# Fitting a nanobody to a Suppressor of fused-like protein

The surface this nanobody covers combines a face of one helix, a short β-strand and a second helical turn, with loops around them. It offers a mix of greasy side chains, charged groups and backbone available for hydrogen bonding. It belongs to a Suppressor of fused-like domain-containing protein from Pseudomonadota, and the sequence used may be just one domain of that protein.

Target: MQISDSEKAIARHLETVFGARPRVVVHRQAAEDPFYIGIAHAQDTPSPGLVTLSTIGVSNHPLYQDDGTEFPHTRLEFIASCEAGQESDLAEALFLAATFVGKSRGFACPGIFLHGLIGRFRPASPVPHALLTTPFAYEGLDAVKEFAGRRVSWLLVQAVSADEIDYAQAHSTSALEDVFEEAEIDWTSLDRACAMASR

Starting nanobody: QVQLQESGGGLVQAGGSLRLSCAASGSISRIFEMGWYRQAPGKQRELVAAITSGGSTNYANSVKGRFTISRDNAANTVYLQMNSLKPEDTAVYYCNVLDITSSNELYDYWGQGTQVTVSS

Backbone model:
Amino acid sequence: MQISDSEKAIARHLETVFGARPRVVVHRQAAEDPFYIGIAHAQDTPSPGLVTLSTIGVSNHPLYQDDGTEFPHTRLEFIASCEAGQESDLAEALFLAATFVGKSRGFACPGIFLHGLIGRFRPASPVPHALLTTPFAYEGLDAVKEFAGRRVSWLLVQAVSADEIDYAQAHSTSALEDVFEEAEIDWTSLDRACAMASR
Amino acid sequence: QVQLQESGGGLVQAGGSLRLSCAASGSISRIFEMGWYRQAPGKQRELVAAITSGGSTNYANSVKGRFTISRDNAANTVYLQMNSLKPEDTAVYYCNVLDITSSNELYDYWGQGTQVTVSS
């Protein structure tokens, strides 16, 4: 396995952000697949009892726009957190998000939905879809950073329900985020209740 | 809106064979993966086999050498040839399609499932 200079720099940055060296697990769909993604695991981050996962290597791949041209400003990595014990499912979800961008040329930015991303690995979850947002809870990952000459942005993968998607599409992603703040949702729970149920 | 139609399940004796098929129809944009998952009573749904639009395959270790996934791109149909069936293969088998819509969003579609029962 060949680790690029940018991947090494990202791993060092994640160690700084998390305050400890994360455990990195390599994911491939099949053993001979040249496409692979590292997923860093940080225990008790951002707080005790939670696990934070970040991709390493999505940014090795161009981010393609709908017209087939490369997005010139940044490349991506994904980040998410969950309760301890849910990280295996979340890692699979992050790997699928990574294949959407790095293998299938999906364009990702804040406000994009990945339908079924969570429910594929947690079928009973009330929040089976994902919204990509800016990583509001992760100081050090909330701005574009340069790693070995490559500009990288992180996107937070946040579990959402179909009703929450409907709300965001009817109003805005910003309006949905305001609802989440008002309801004080547990944004790290892959099994949380839909915020629209109380409205 | 994508509809998945599964067929080919049923009862078979151990050592026998079945062929599952799943046809995807409706508002299909760009399917990048099709596959088969299974769920036995009291167990979590697990991958059986997946195939990309380019023909790359992935198999669960428990089925390697016995099952073969293939697809007909013109018909948007995925097949699972299941040979040397064992009682442990008894489960509901679900077709799965990953589609990237024209609005550049991922959709994860699932069939209703087809029962496969392998008698000892």
């Amino acid at each position: 396995m060949q680790i690029s200079d940018s991947e090494k720099a990202i791993a060092r940055h994640l160690e700084t952000v998390f305050g400890a060296r994360p455990r990195v697990v390599v994911h491939r769909q099949a053993a001979e697949d040249p496409f692979y993604i590292g997923i860093a695991h940080a225990q008790d981050t951002p707080s005790p009892g939670l696990v934070t996962l970040s991709t390493i290597g999505v940014s090795n791949h161009p981010l393609y726009q709908d017209d087939g041209t490369e997005f010139p400003h940044t490349r991506l990595e994904f980040i998410a957190s969950c309760e301890a014990g849910q990280e295996s499912d979340l890692a699979e979800a992050l790997f699928l998000a990574a294949t959407f961008v790095g293998k299938s040329r999906g364009f990702a930015c804040p406000g994009i939905f990945l339908h079924g991303l969570i429910g594929r690995f947690r079928p009973a979850s009330p929040v089976p879809h994902a919204l990509l947002t800016t990583p509001f809870a992760y100081e050090g990952l909330d701005a574009v950073k340069e790693f070995a000459g490559r500009r990288v942005s992180w996107l937070l993968v946040q579990a959402v329900s179909a009703d929450e998607i409907d709300y965001a599409q009817a109003h805005s992603t910003s309006a949905l985020e305001d609802v989440f703040e008002e309801a004080e949702i547990d944004w790290t729970s892959l099994d949380r209740a839909c915020a629209m149920a109380s409205r | 809106q994508v509809q998945l139609q599964e067929s080919g399940g049923g009862l078979v004796q151990a050592g026998g064979s079945l062929r599952l098929s799943c046809a995807a129809s409706g508002s299909i944009s760009r399917i990048f993966e099709m596959g088969w998952y299974r769920q036995a009573p009291g167990k979590q749904r697990e991958l059986v086999a997946a195939i990309t639009s380019g023909g790359s395959t992935n198999y669960a270790n428990s089925v390697k050498g016995r099952f073969t996934i293939s697809r007909d791109n013109a018909a948007n149909t995925v097949y699972l040839q299941m040979n040397s069936l064992k009682p442990e293969d008894t489960a509901v088998y679900y077709c799965n399609v990953l589609d990237i819509t024209s609005s550049n969003e991922l959709y994860d579609y699932w069939g209703q499932g087809t029962q496969v029962t392998v008698s000892s």

Nothing here was measured: the structures were predicted, and each change in binding reflects a model's assessment of the interface. A script chose the mutations, applying each step to the best design so far, called the reference. Residues are numbered sequentially along each chain, without an antibody numbering scheme. At the outset, the model could not place the nanobody on the target with confidence.

## Step 1: Phe32Trp and Tyr107Arg

Phe32Trp in CDR1, together with Tyr107Arg in CDR3, was predicted to bind worse than the start. One mutation enlarged an aromatic side chain and the other exchanged a ring for a positive charge. Neither design had a dependable pose, so there were no contacts to explain the difference. The start remained the reference.

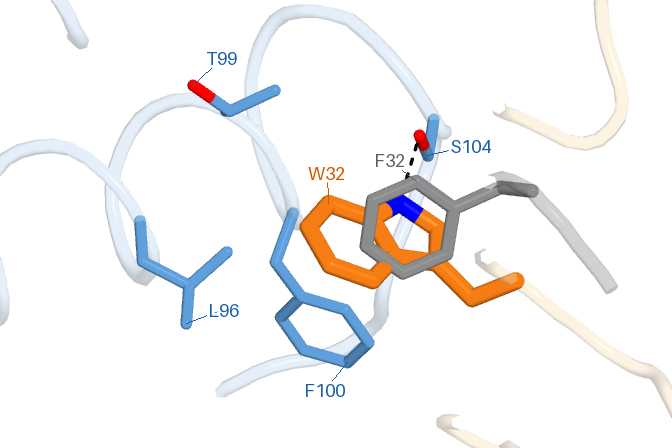
Phe32Trp near target Leu96, Thr99, Phe100 and Ser104, with the old side chain in gray, the new one in orange and target residues in blue. Here and below, any dashes link polar atoms that lie close in one sampled model; some don't hold up in repeat predictions, and the text doesn't count them.

## Step 2: Phe32Leu

With Phe32Leu alone, the nanobody was predicted to bind better, and this became the reference. A credible pose emerged in which the binder's Leu32 rested against Ser104, on a target helix. The smaller, more flexible side chain may have been easier to accommodate, although such a modest contact hardly explains why the whole complex settled.

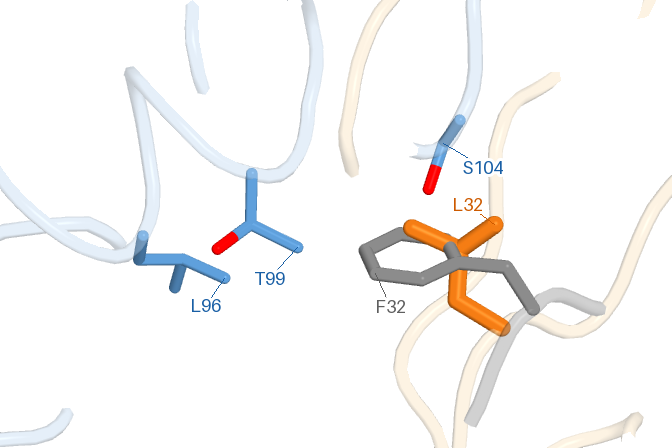
Phe32Leu beside the target's Leu96, Thr99 and Ser104.

## Step 3: Leu32Arg and Tyr107Ser

Pairing Leu32Arg with Tyr107Ser gave a design predicted to bind far worse. In the reference, Leu32 touched target Ser104, while the binder's Tyr107 lay against target His115 and hydrogen-bonded to it. The variant could no longer be placed reliably. Either the new charge in CDR1 or the missing ring in CDR3 could have been responsible, and both mutations were dropped.

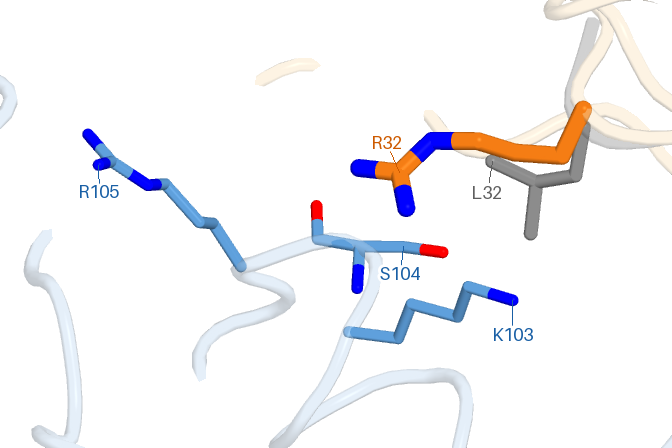
Leu32Arg near target Lys103, Ser104 and Arg105, with the variant laid onto the earlier design's pose.

## Step 4: Asn104Ala

The CDR3 mutation Asn104Ala was predicted to bind much worse and was discarded. The binder's Asn104 had nestled against Phe107, in a target loop, and formed a hydrogen bond to its backbone. With alanine, the pose became uncertain. A methyl group cannot stand in for a polar amide, which may have helped hold this part of CDR3 in position.

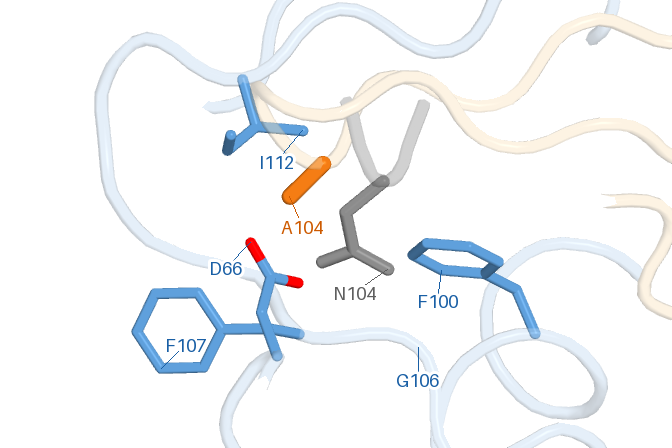
Asn104Ala among target Asp66, Phe100, Gly106, Phe107 and Ile112.

## Step 5: Leu98Ser

Leu98Ser, near the beginning of CDR3, was also predicted to bind far worse, leaving the reference unchanged. The binder's leucine had touched both Leu96 and Arg120 of the target, and the serine variant had no trustworthy pose. Leucine can cover another leucine and the hydrocarbon stem of an arginine, whereas serine was probably too short and polar to do so.

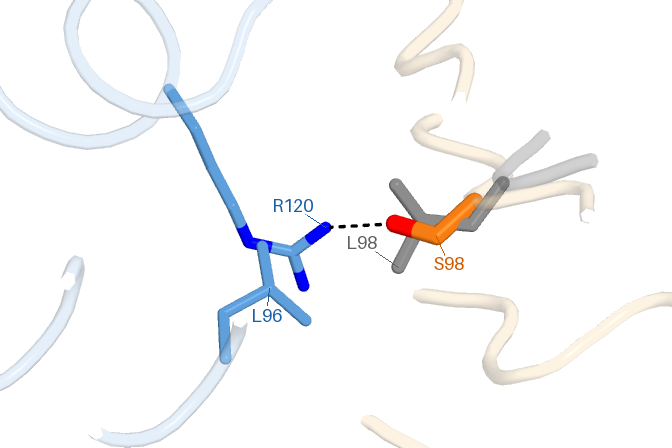
Leu98Ser alongside the target's Leu96 and Arg120.

## Step 6: Glu105Arg and Asp108Ser

Two CDR3 mutations, Glu105Arg and Asp108Ser, yielded a nanobody predicted to bind far better. Both were carried forward.

The binder's Glu105 had contacted target Phe113 and His115, hydrogen-bonding to the latter. Arg105 instead formed a salt bridge with target Asp66 and lay against target Phe107 and Ile112. Arginine suits such a spot, with a long stem for nonpolar neighbors and a positive tip for an acid.

At binder position 108, serine gave up aspartate's salt bridge to target Arg120. It kept the backbone hydrogen bond with target His115 and the contacts with Gly116 and Arg120. Elsewhere, the binder's Trp110 gained a hydrogen bond to the backbone of target Gly119 and a contact with Pro123. Binder Leu32 drew back from target Ser104, and binder Asn104 lost its earlier hydrogen bond to target Phe107.

The new salt bridge is a tempting explanation, but neither mutation was tried alone, so the gain belongs to the pair.

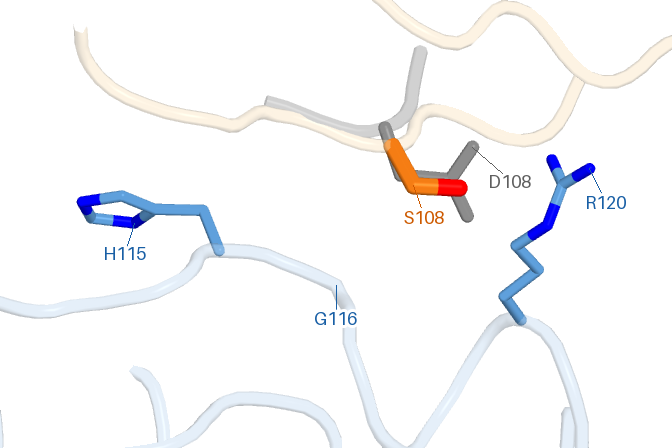
Asp108Ser next to target His115, Gly116 and Arg120.

## Step 7: Leu32Phe

Leu32Phe restored the original CDR1 residue, and the result was predicted to bind better, making it the new reference. Leucine had by now only grazed target Ser104. Phenylalanine spread across Leu96, Thr99, Phe100 and Ser104, a largely nonpolar helical face well suited to a broad ring.

The pose shifted too. The binder's Glu33 came against target Arg120, and framework residues Tyr37 and Gln44 reached target Pro123 and Ala124, respectively. Binder Asn96 lost a hydrogen bond to Arg120, while binder Leu98 and Arg105 parted from target Leu96 and Ile112, respectively.

This reversed the preference seen in step 2. Apparently the ring paid off only once CDR3 had changed, which shows why an earlier choice can be worth revisiting.

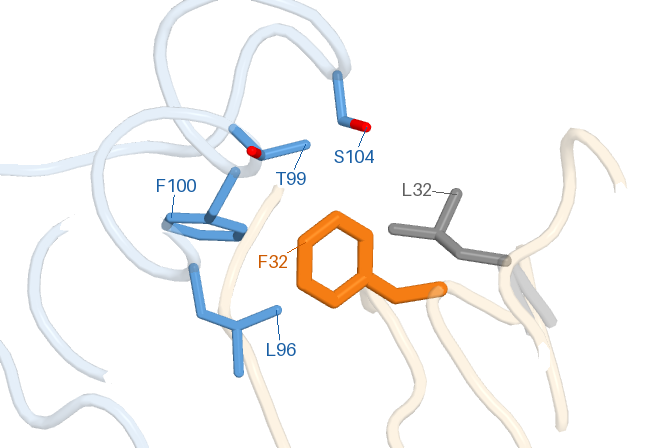
Leu32Phe with the target's Leu96, Thr99, Phe100 and Ser104.

## Step 8: Leu106Ile

For Leu106Ile in CDR3, the prediction was far worse binding, and leucine stayed. The binder's Leu106 had sat against target Phe100 and Leu114 while its backbone hydrogen-bonded to that of His115. With isoleucine, the model found no convincing arrangement. The two residues are equally large, but isoleucine branches closer to the backbone, so shape seems to have mattered as well as greasiness.

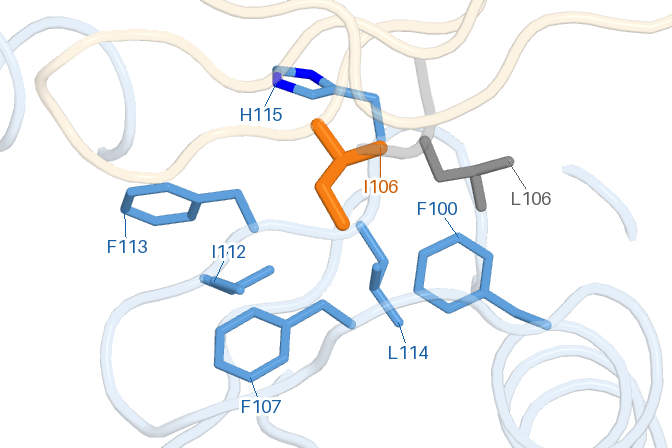
Leu106Ile amid target Phe100, Phe107, Ile112, Phe113, Leu114 and His115.

## Step 9: Ala50Asp and Ser56Lys

In CDR2, the combination of Ala50Asp and Ser56Lys was predicted to bind worse and was not kept. The binder's Ala50 had just brushed target Arg120, and Ser56 had skimmed target Gln29 and Ala30. Asp50 made no consistent contact, and Lys56 only grazed Ala30. Neither new charge found a partner, but these faint contacts say little about which mutation hurt.

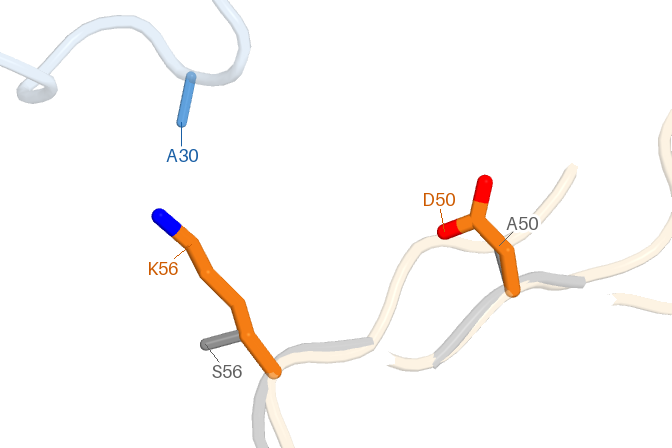
Ser56Lys and Ala50Asp with target Ala30, the old binder laid onto the new pose.

## Step 10: Glu33Gln

Glu33Gln in CDR1 was predicted to bind much worse, so it was set aside. The binder's glutamate had rested against target Arg120 and formed a salt bridge with it. Glutamine managed a hydrogen bond to the same residue. Because the two side chains have nearly the same shape, the comparison suggests that the negative charge was what counted.

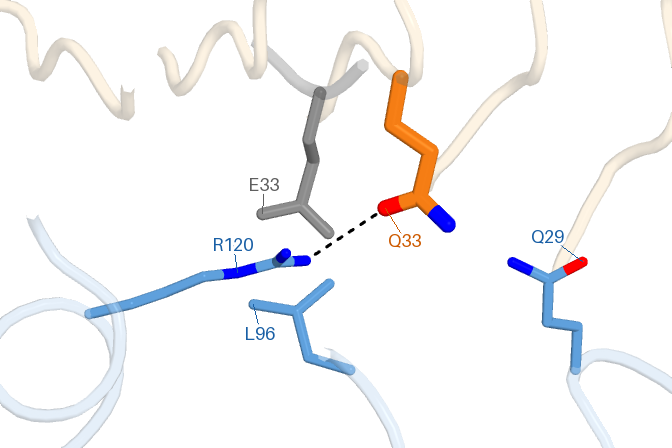
Glu33Gln near the target's Gln29, Leu96 and Arg120.

## Step 11: Asn104Asp

The nanobody carrying Asn104Asp was predicted to bind far worse, and the reference stood. Binder Asn104 had been touching target Gly106 and sharing a backbone hydrogen bond with target Phe107. Aspartate left the pose in doubt, even though it could in principle make the same backbone bond. Its charge may have been unwelcome near target Asp66. Together with step 4, this pointed to a preference for the neutral amide.

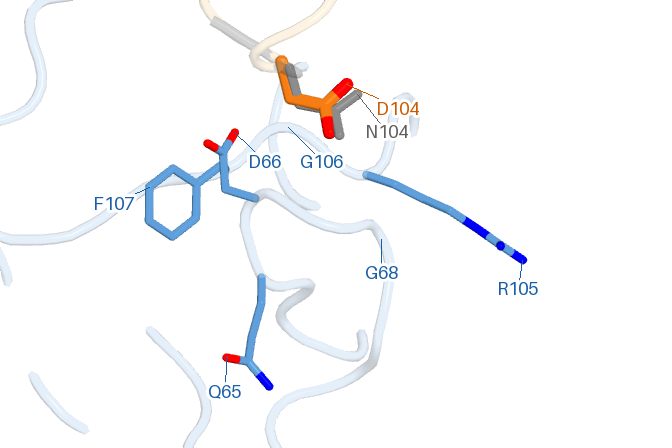
Asn104Asp among target Gln65, Asp66, Gly68, Arg105, Gly106 and Phe107.

## Step 12: Glu33Tyr

Far worse binding was predicted for Glu33Tyr, which was likewise dropped. The pose moved, and the binder's tyrosine leaned on target Leu96 in place of glutamate's contact and salt bridge with Arg120. A new nonpolar contact apparently could not repay the lost charge pair, consistent with the glutamine result.

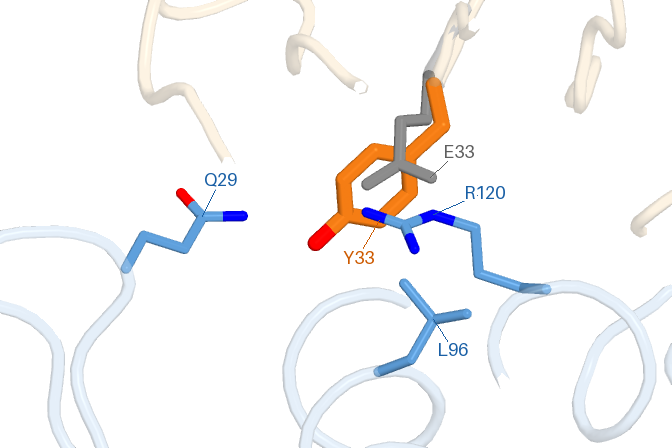
Glu33Tyr with target Gln29, Leu96 and Arg120.

## Step 13: Ser108Thr

Ser108Thr added a single methyl group to CDR3 and was predicted to bind far worse. The binder's serine had lain against target His115, whereas threonine touched Gly116, and binder Arg105 regained its contact with target Ile112. These small changes do not explain so large a drop, though a branched residue may have fitted awkwardly here. Serine was retained.

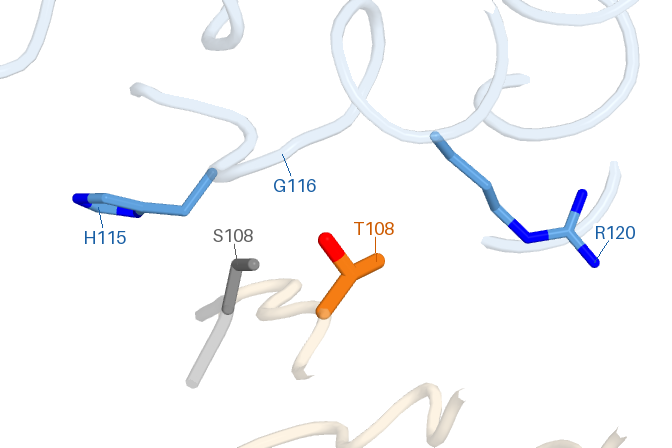
Ser108Thr beside the target's His115, Gly116 and Arg120.

## Step 14: Asn58Val and Leu106Trp

Asn58Val in CDR2, made with Leu106Trp in CDR3, was predicted to bind much worse, and neither was adopted. No reliable pose remained. The binder's Asn58 had been only marginally in touch with target Arg120, while Leu106 was seated against target Phe100 and Leu114. That makes the bulky tryptophan the likelier cause, though the pair cannot prove it.

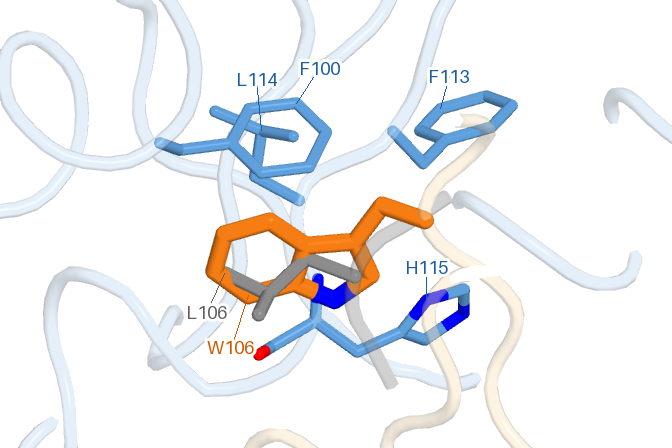
Leu106Trp near target Phe100, Phe113, Leu114 and His115.

## Step 15: Arg105Leu and Leu106Phe

Changing neighboring CDR3 residues with Arg105Leu and Leu106Phe produced a variant predicted to bind far worse. The model could not dock it with confidence, and the reference was kept. Leucine at binder position 105 could not form the salt bridge to target Asp66, and phenylalanine brought a rigid ring to the spot by target Phe100 and Leu114. Either could have been enough.

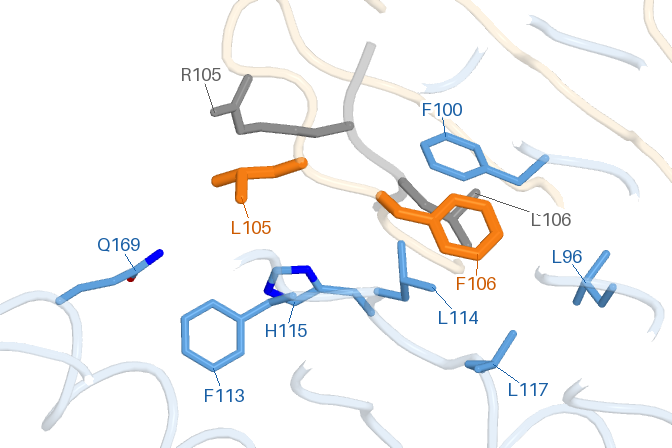
Leu106Phe and Arg105Leu with target Leu96, Phe100, Phe113, Leu114, His115, Leu117 and Gln169.

## Step 16: Phe32Ser and Leu106Val

Phe32Ser with Leu106Val was predicted to bind far worse as well, and both were discarded. The binder's Phe32 and Leu106 had each touched target Phe100, one from CDR1 and the other from CDR3. Shrinking both probably left that nonpolar patch poorly covered, and no well-defined pose was found. Their separate effects remained unknown.

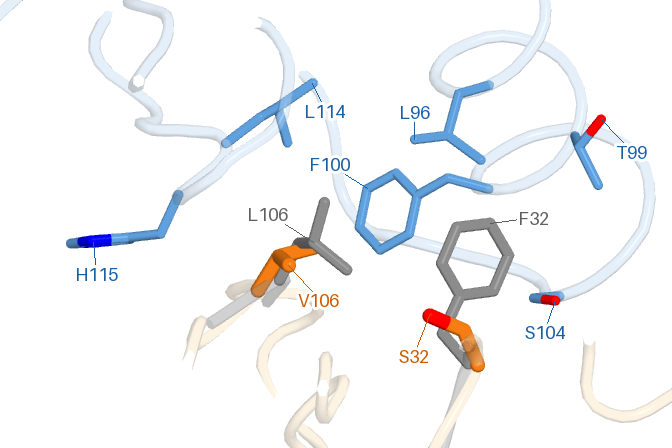
Leu106Val and Phe32Ser near target Leu96, Thr99, Phe100, Ser104, Leu114 and His115, with the variant laid onto the earlier design's pose.

## Step 17: Leu106His

On its own, Leu106His was predicted to bind much worse and was not kept. The model again lost confidence in the pose. A flat, polar ring was probably a poor substitute for the binder's leucine against target Phe100 and Leu114. As with isoleucine, the site appeared to prefer leucine's particular combination of shape and hydrophobicity.

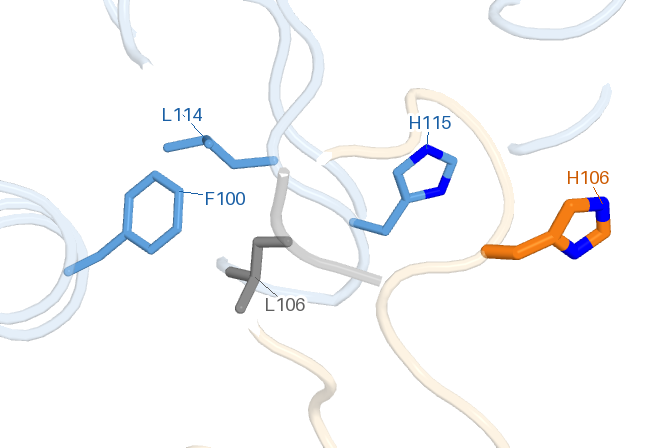
Leu106His by target Phe100, Leu114 and His115, with the variant laid onto the earlier design's pose.

## The resulting design

The best design overall was the reference from step 7. It was predicted to bind far better than the start, with a confidently modelled interface. Because position 32 had returned to phenylalanine, it differed from the start only by Glu105Arg and Asp108Ser.

Final nanobody: QVQLQESGGGLVQAGGSLRLSCAASGSISRIFEMGWYRQAPGKQRELVAAITSGGSTNYANSVKGRFTISRDNAANTVYLQMNSLKPEDTAVYYCNVLDITSSNRLYSYWGQGTQVTVSS

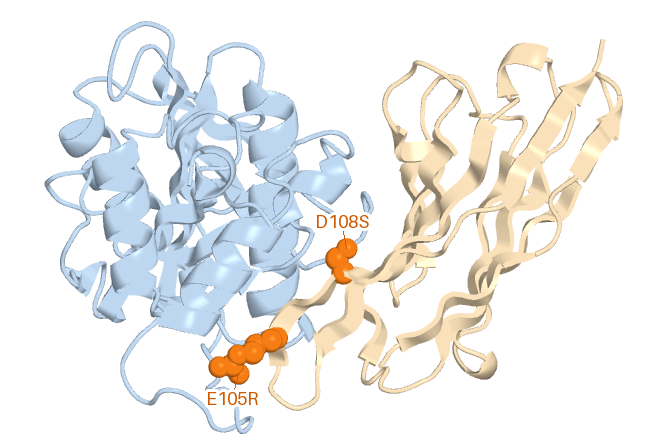
The whole final complex, with the target in pale blue, the binder in pale orange and side chains that differ from the start as orange spheres.

## What this target wants

The predictions favor nonpolar cover around target Phe100. In the final model, the binder's Phe32 lay across that helical face, joined by Ile100 and by Leu106, which also reached target Leu114. Phenylalanine was preferred to leucine at binder position 32 only after the CDR3 changes. Every variant that replaced Leu106 lost its pose, although only isoleucine and histidine were tried alone.

They also favor matched charges: binder Glu33 facing target Arg120, and binder Arg105 facing target Asp66. The evidence for Glu33 is more direct, since Arg105 was only ever introduced or removed alongside another mutation.

Along CDR3, the preferred residues were a neutral Asn104, whose backbone paired with target Phe107, and a small Ser108, which joined binder Tyr107 against target His115. The backbone of binder Leu106 also hydrogen-bonded to His115. At the edges, binder Arg30 hydrogen-bonded to the backbone of target Ser104, and framework Tyr37, Gln44 and Arg45 met the target's Pro123–Ala124 loop, though these positions were never varied.

The predictions argue against neutralizing binder Glu33, shrinking Leu98 to serine (tested in an earlier pose), or adding CDR2 charges that find no partner. They also warn against trusting a swap because it looks conservative: Asn104Asp, Leu106Ile and Ser108Thr were each predicted to bind far worse.